Side-chain replacements in a nanobody against a PepSY domain-containing protein

The target was a PepSY domain-containing protein from Pseudomonadota.

Target sequence: MRKITAFLTASLLTASVAWADQPGADWISKDQAEAALKAAGYTEITKIEADDGHWEGEGTKQDGMKYEFHVDPHSGKITKDEMDH

Starting nanobody, numbered sequentially along the chain: QVQLVESGGGSVQAGGSLRLSCAASGSVLFINPAGWYRQAPGKQRELVAAILNDGSTEYADFVKGRFTISRDNAKNTVYLQMNSLKPEDTAVYYCKARVFSLGRGRGLYDYWGQGTQVTVSS

The predicted pose of the binder on its target:
């Protein structure tokens, strides 16, 4: 019986997870943020995540162009809506 | 225009049940959070039940176990199932909710309904 119980790799996993933002309990959900974006003309959402105190990500609109967005998690307003270069 | 419209109030005898509804009308995408408040004559308006953004529920102490709040997202409607009603539950019941309006100034805003009377006779 030989179980190696001591290794250092577990600390690296916790450090990676510690950098991910989590949505607050009083935020609109990811699905609600996506609904708000689609109502504003987004046809596809390719990335959406909680970061820096808002929902942020990328998507395309009817013109086929890529846009970057921020959605305020308390009002659901789109606070960034910029075409990608 | 966005409005919250309560229905389902009325008169019942003690021990009876009522189901209150609060529907968001107008150009509405969703409602969240939402709650029910009540006000008896000469008293302050008080929280009865709330359903929060994550779907969790809160109840005032003495109505807990008799009332159930729920939300139908497809209908933008919030319900209060009221069982085992007591004369002390007699009040005007108000819906309050944050509603995502699709109109000008798109976003979440707070709304109150106009209230629905609940009267419980002994």
């Amino acid at each position: 019986m030989r179980k190696i119980t001591a290794f250092l790799t577990a600390s690296l996993l916790t450090a990676s997870v510690a950098w991910a933002d989590q949505p607050g309990a009083d935020w609109i959900s990811k699905d609600q943020a996506e609904a708000a974006l689609k109502a504003a003309g987004y046809t596809e959402i390719t990335k959406i995540e909680a970061d820096d105190g808002h929902w942020e990500g990328e998507g395309t609109k009817q013109d086929g162009m890529k846009y970057e967005f921020h959605v305020d998690p308390h009002s659901g307003k789109i606070t960034k809506d910029e075409m990608d270069h | 225009q966005v409005q919250l419209v309560e229905s389902g109030g009325g008169s019942v005898q003690a021990g009876g049940s009522l189901r209150l509804s609060c529907a968001a009308s107008g150009s509405v995408l969703f409602i969240n959070p939402a709650g029910w408040y009540r006000q008896a004559p000469g008293k302050q308006r008080e929280l009865v039940a709330a359903i929060l953004n994550d779907g969790s529920t809160e109840y005032a102490d003495f109505v807990k176990g008799r009332f159930t709040i729920s939300r139908d997202n497809a209908k933008n409607t919030v319900y209060l199932q009221m069982n085992s009603l007591k004369p002390e539950d007699t009040a005007v019941y108000y819906c309050k909710a944050r509603v995502f309006s699709l109109g000008r100034g798109r976003g979440l805003y707070d709304y109150w309904g106009q209230g629905t009377q609940v009267t419980v006779s002994s």

All structures and binding outcomes here were computed, and none was measured.

The first variant put serine in place of Asn53, glycine in place of Arg106 and valine in place of Leu108, and was strongly disfavored by the calculation. Asn53 had hydrogen-bonded to the backbone of target Asp26 and Trp27, while Leu108 had packed against target Ser75 and shared a backbone hydrogen bond with it. Arg106 had only grazed the target. No reliable pose emerged to explain the loss, and the starting sequence remained the working design.

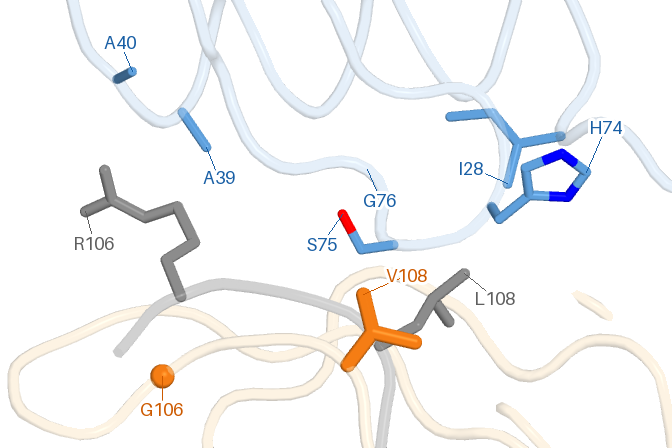
Valine at 108 and glycine at 106, overlaid on the starting pose near target Ala39, Ala40 and Ser75, with old side chains gray, new ones orange and target residues blue. These views use one predicted model apiece and draw its polar contacts as dashes; the text goes by what most predictions agree on, which may be fewer bonds.

Arginine in place of Leu52, aspartate in place of Ser101 and glycine in place of Arg106 were predicted to be highly beneficial together. Arg52 brushed target Ile4, where leucine had made no steady contact. Position 101 stayed clear of the target, and position 106 kept a faint touch on target Lys77 while losing those on Ala39 and Ala40. These small changes hardly explain the gain, though the pose also shifted. This became the working design.

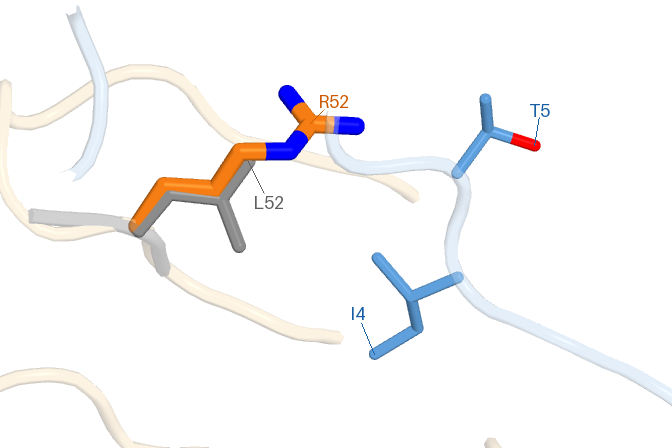
Arginine in place of Leu52 near target Ile4 and Thr5, with the earlier binder overlaid on the new pose.

Leucine in place of Glu58, lysine in place of Phe100 and asparagine in place of Tyr109 were heavily disfavored. In the working design, Glu58 lay against target Ile4, Phe100 covered target Ala36 and Gly76, and Tyr109 hydrogen-bonded to target Lys77. The variant could not be placed reliably. Alanine and glycine leave a shallow surface that probably suits a flat ring better than a charged lysine.

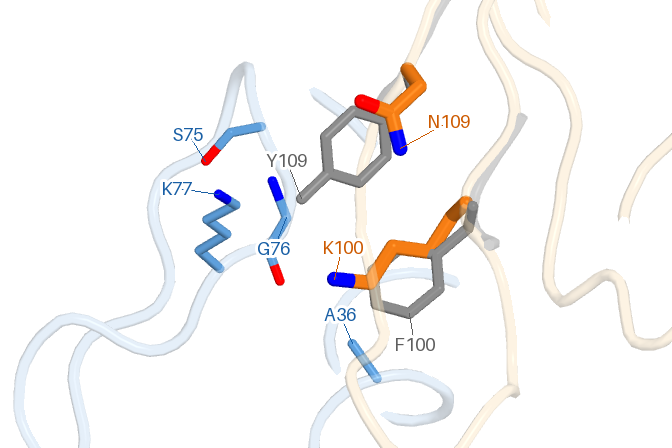
Lysine at 100 and asparagine at 109, overlaid on the earlier pose near target Ala36, Gly76 and Lys77.

With tyrosine in place of Phe30, phenylalanine in place of Arg52 and histidine in place of Glu58, the prediction was severely deleterious. Phe30 had rested on target Ile28 and Gln32, and the other two had touched target Ile4. Tyrosine adds only a hydroxyl, which can be costly to bury, but without a trustworthy pose the cause stayed open.

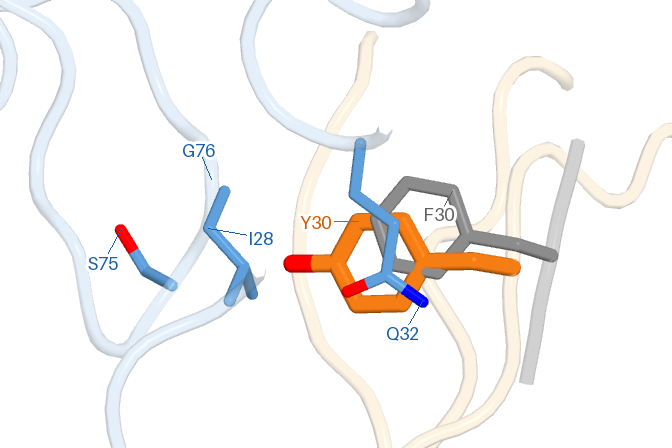
Tyrosine in place of Phe30, overlaid on the earlier pose near target Ile28 and Gln32.

The calculation strongly disfavored tryptophan in place of Phe30, glutamate in place of Arg98 and glutamine in place of Tyr109. Arg98 had hydrogen-bonded to the backbone of target His74, and glutamate cannot donate to a backbone carbonyl as arginine can. Tryptophan might also have crowded target Ile28, and glutamine might have fallen short of target Lys77. The binding geometry was left uncertain.

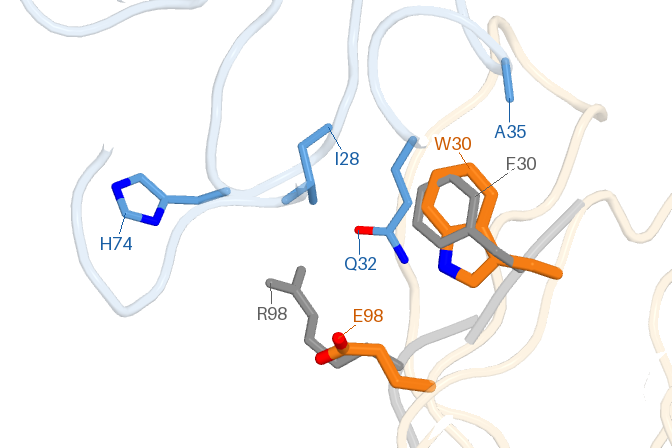
Tryptophan at 30 and glutamate at 98, with target Ile28, Gln32 and His74.

Leucine in place of Arg52, phenylalanine in place of Asp54 and leucine in place of Phe100 were predicted to be very deleterious. This undid the earlier change at 52, altered a residue lying against target Ala25, and removed the ring over target Ala36 and Gly76. No credible pose remained, suggesting that extra hydrophobicity alone was insufficient.

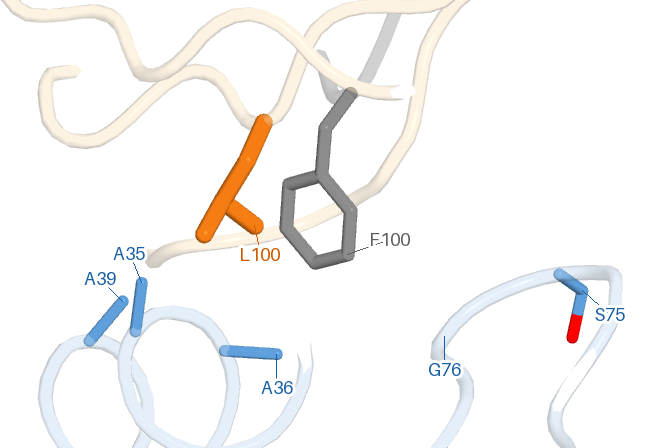
Leucine in place of Phe100, with target Ala36, Ala39 and Gly76.

A variant with isoleucine in place of Arg52, aspartate in place of Glu58 and proline in place of Tyr109 was also sharply disfavored, with no dependable pose. Both residues touching target Ile4 became shorter. Proline cannot reproduce tyrosine's hydrogen bond to target Lys77, and its restricted backbone may have distorted CDR3.

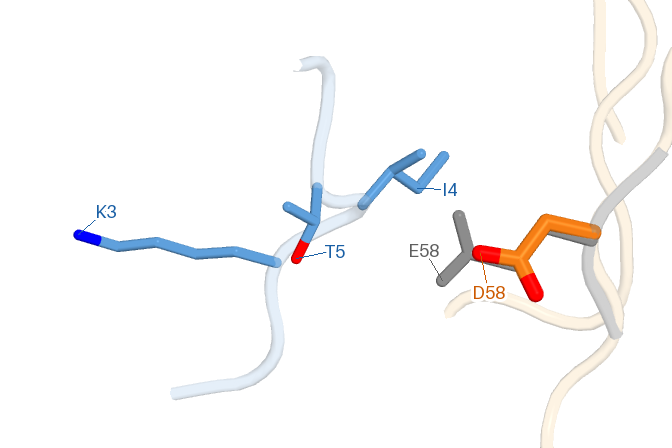
Aspartate in place of Glu58, overlaid on the earlier pose near target Lys3, Ile4 and Thr5.

Histidine in place of Phe30, lysine in place of Ala50 and threonine in place of Arg52 were predicted to be strongly deleterious. Histidine offered a smaller, more polar ring to target Ile28, and lysine brought length and charge to where Ala50 had met target Ile4. Either could have hurt, but the modelled complex was too uncertain to tell.

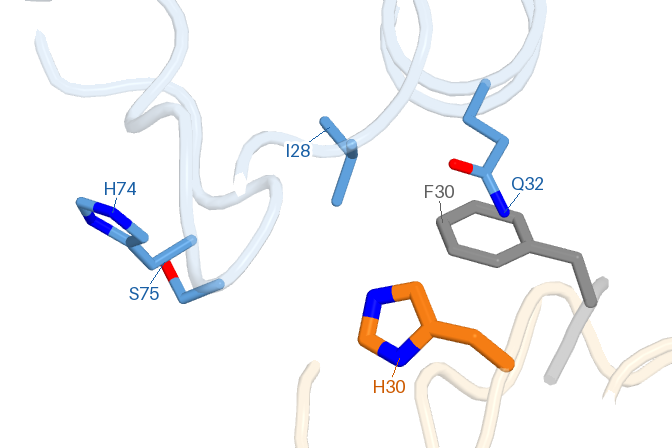
Histidine in place of Phe30, with target Ile28 and Gln32.

Tyrosine in place of Asn32, isoleucine in place of Ala50 and glutamine in place of Arg52 were disfavored, though less severely. Tyr32 only skimmed target Gln32, as asparagine had, and positions 50 and 52 lost touch with target Ile4. The pose shifted, costing Phe30 its packing on target Ile28 and Arg98 its bond to target His74. These losses at unchanged residues may account for the decline.

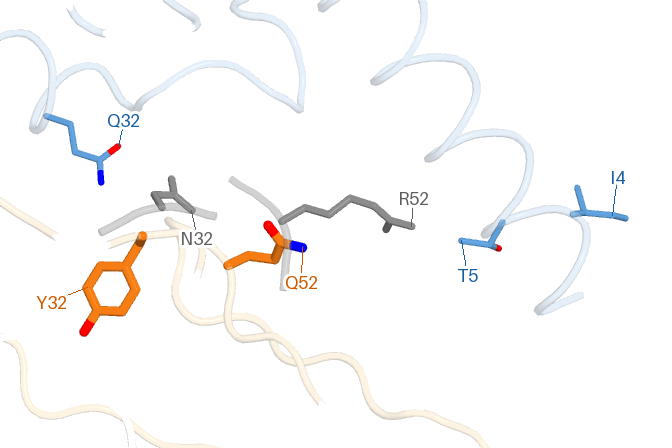
Tyrosine at 32 and glutamine at 52, with target Ile4, Thr5 and Gln32.

Next came aspartate in place of Glu58, aspartate in place of Leu102 and glutamate in place of Leu108, a set the calculation heavily disfavored. Leu102 had grazed target Ala39, and Leu108 had packed on target Ser75. No convincing pose was found, perhaps because carboxylates are expensive to strip of water where nonpolar side chains had served.

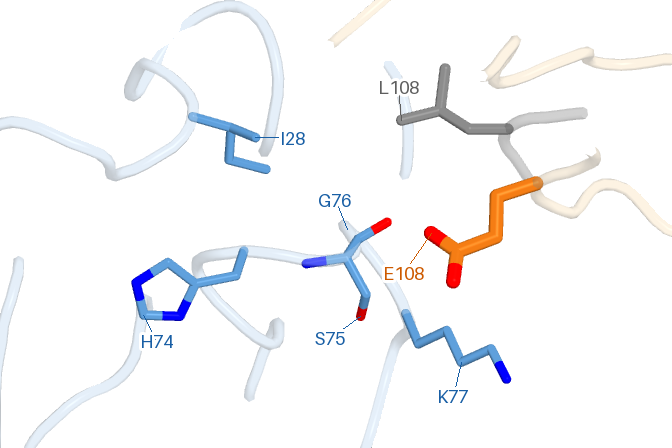
Glutamate in place of Leu108, with target His74, Ser75 and Lys77.

Arginine in place of Asn32, tyrosine in place of Arg98 and tyrosine in place of Leu108 were predicted to be highly deleterious. The arginine that bonded to target His74 was gone, a large ring had to fit beside target Ser75, and a long side chain replaced a light contact with target Gln32. Crowding was plausible, although no firm pose showed it.

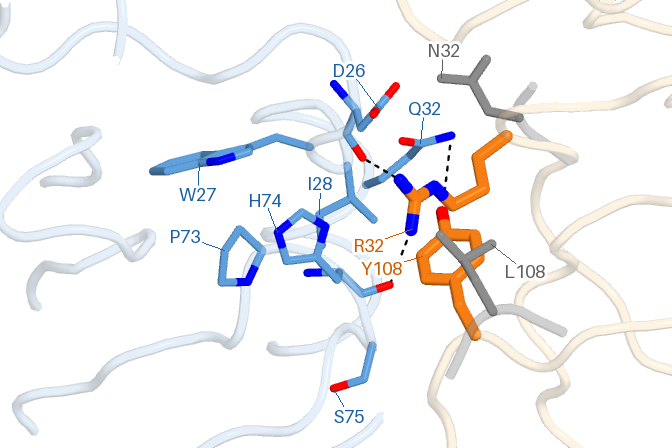
Tyrosine at 108 and arginine at 32, with target Gln32, His74 and Ser75.

Leucine in place of Asn32, tyrosine in place of Asn53 and phenylalanine in place of Leu102 were strongly disfavored. All three had made only glancing contacts, with Asn53 by then just brushing target Trp27 and Ile28. Greasier or larger side chains gave no reliable pose, so those light contacts may not have marked room to fill.

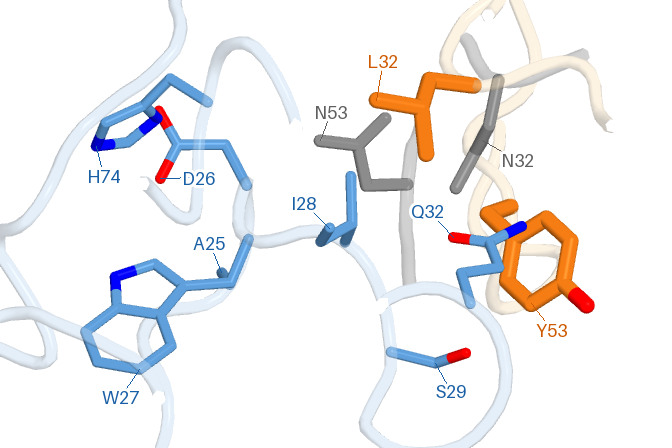
Tyrosine at 53 and leucine at 32, overlaid on the earlier pose near target Trp27, Ile28 and Gln32.

Threonine in place of Pro33, serine in place of Asn53 and valine in place of Leu108 were predicted to be beneficial. Position 33 made no steady contact before or after, Ser53 lightly touched target Trp27, Ser29 and Gln32, and Val108 kept both the packing and the backbone bond with target Ser75. The pose shifted, and the binder gained a hydrogen bond from the Ile31 backbone to target Gln32, plus packing of Asn32 on target Ile28. Removing proline may have let CDR1 settle closer, but that replacement was not tested alone. The same serine and valine had been in the disfavored first variant, so their effect apparently depended on the surrounding sequence. This became the working design.

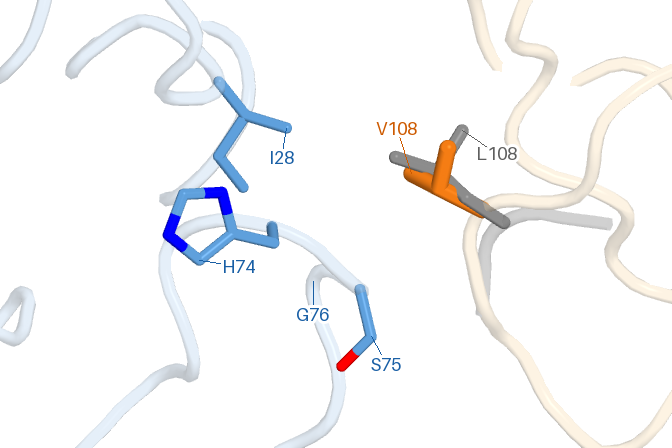
Valine in place of Leu108, with target Ile28, His74, Ser75 and Gly76.

The calculation strongly disfavored valine in place of Phe30, histidine in place of Ser53 and glutamine in place of Val108, and gave no dependable pose. Valine probably could not span target Ile28 and Gln32 as the ring had. Histidine added bulk near target Trp27, and glutamine put a polar group at the contact with target Ser75.

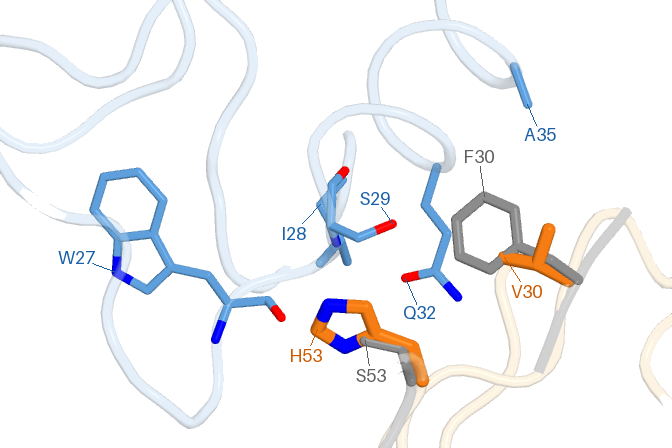
Valine at 30 and histidine at 53, overlaid on the earlier pose near target Trp27, Ile28 and Gln32.

Phenylalanine in place of Ile31, tryptophan in place of Phe100 and lysine in place of Gly107 were predicted to be severely deleterious. Ile31 had bonded to target Gln32 through its backbone, Phe100 had covered target Ala36 and Gly76, and Gly107 had skimmed target Ser75 and Lys77. The pose was unresolved, but every replacement added bulk, and the lysine may have repelled target Lys77.

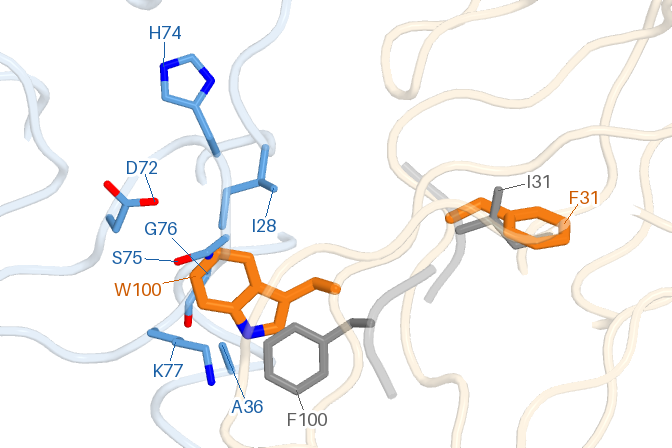
Tryptophan at 100 and phenylalanine at 31, overlaid on the earlier pose near target Ile28, Ala36 and Gly76.

Glycine in place of Phe30, phenylalanine in place of Ser53 and methionine in place of Arg98 were heavily disfavored. Glycine left no side chain for target Ile28 and Gln32, methionine could not supply arginine's hydrogen bond to target His74, and phenylalanine may have been too large near target Trp27. Again no credible complex emerged.

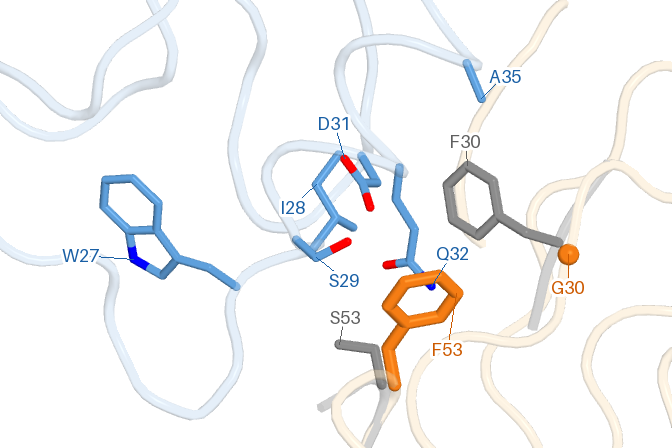
Glycine at 30 and phenylalanine at 53, overlaid on the earlier pose near target Trp27, Ile28 and Gln32.

Isoleucine in place of Leu29, methionine in place of Ile31 and threonine in place of Ser53 were predicted to be deleterious, though more moderately. Ile29 still packed on target Ala35, and Met31 kept the backbone bond to target Gln32. Thr53 gained packing and a hydrogen bond with that same glutamine, but the binder's Asn32 lost its packing on target Ile28. That loss may have outweighed the new contacts, and the working design was kept.

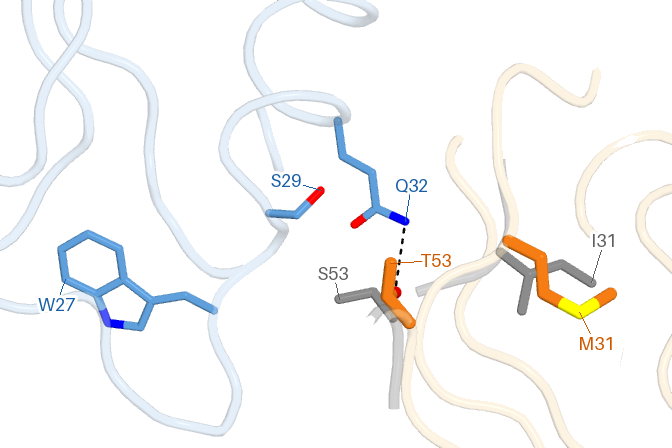
Threonine at 53 and methionine at 31, with target Trp27, Ser29 and Gln32.

The best design overall therefore carried Thr33, Arg52, Ser53, Asp101, Gly106 and Val108. It was strongly favored over the start, with moderate confidence in its predicted interface.

Final sequence: QVQLVESGGGSVQAGGSLRLSCAASGSVLFINTAGWYRQAPGKQRELVAAIRSDGSTEYADFVKGRFTISRDNAKNTVYLQMNSLKPEDTAVYYCKARVFDLGRGGGVYDYWGQGTQVTVSS

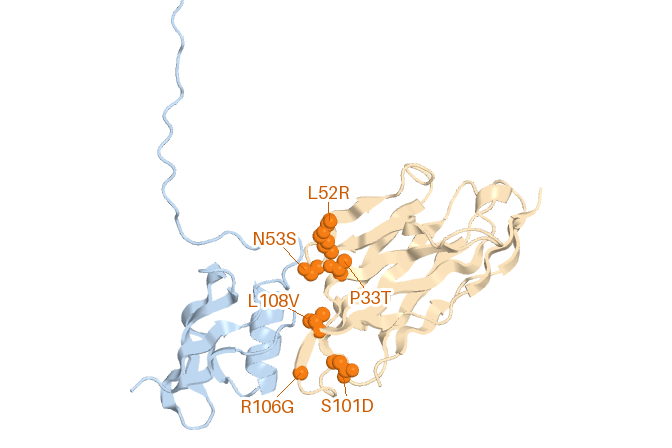
The whole final complex, with the target pale blue, the binder pale orange and side chains that differ from the start as orange spheres.

For this target, the predictions favored a binder whose CDR1 and CDR3 grip the stretch from Ile28 to Ala36 and the loop from His74 to Lys77. In CDR1, that meant an aliphatic side chain at 29 on target Ala35, phenylalanine at 30 on target Ile28 and Gln32, the backbone of 31 bonded to target Gln32, and a compact asparagine at 32 against target Ile28. In CDR3, it meant arginine at 98 for the target His74 backbone, phenylalanine at 100 over target Ala36 and Gly76, valine or leucine at 108 against target Ser75, and tyrosine at 109 reaching target Lys77.

The calculation disfavored every variant that replaced Phe30, Arg52, Arg98, Phe100 or Tyr109, placed a ring at 53, or put a polar or aromatic side chain at 108. Since replacements always came in groups, these are patterns rather than isolated effects. Both predicted gains came with a shifted pose and left the main contacts in place while changing residues around them.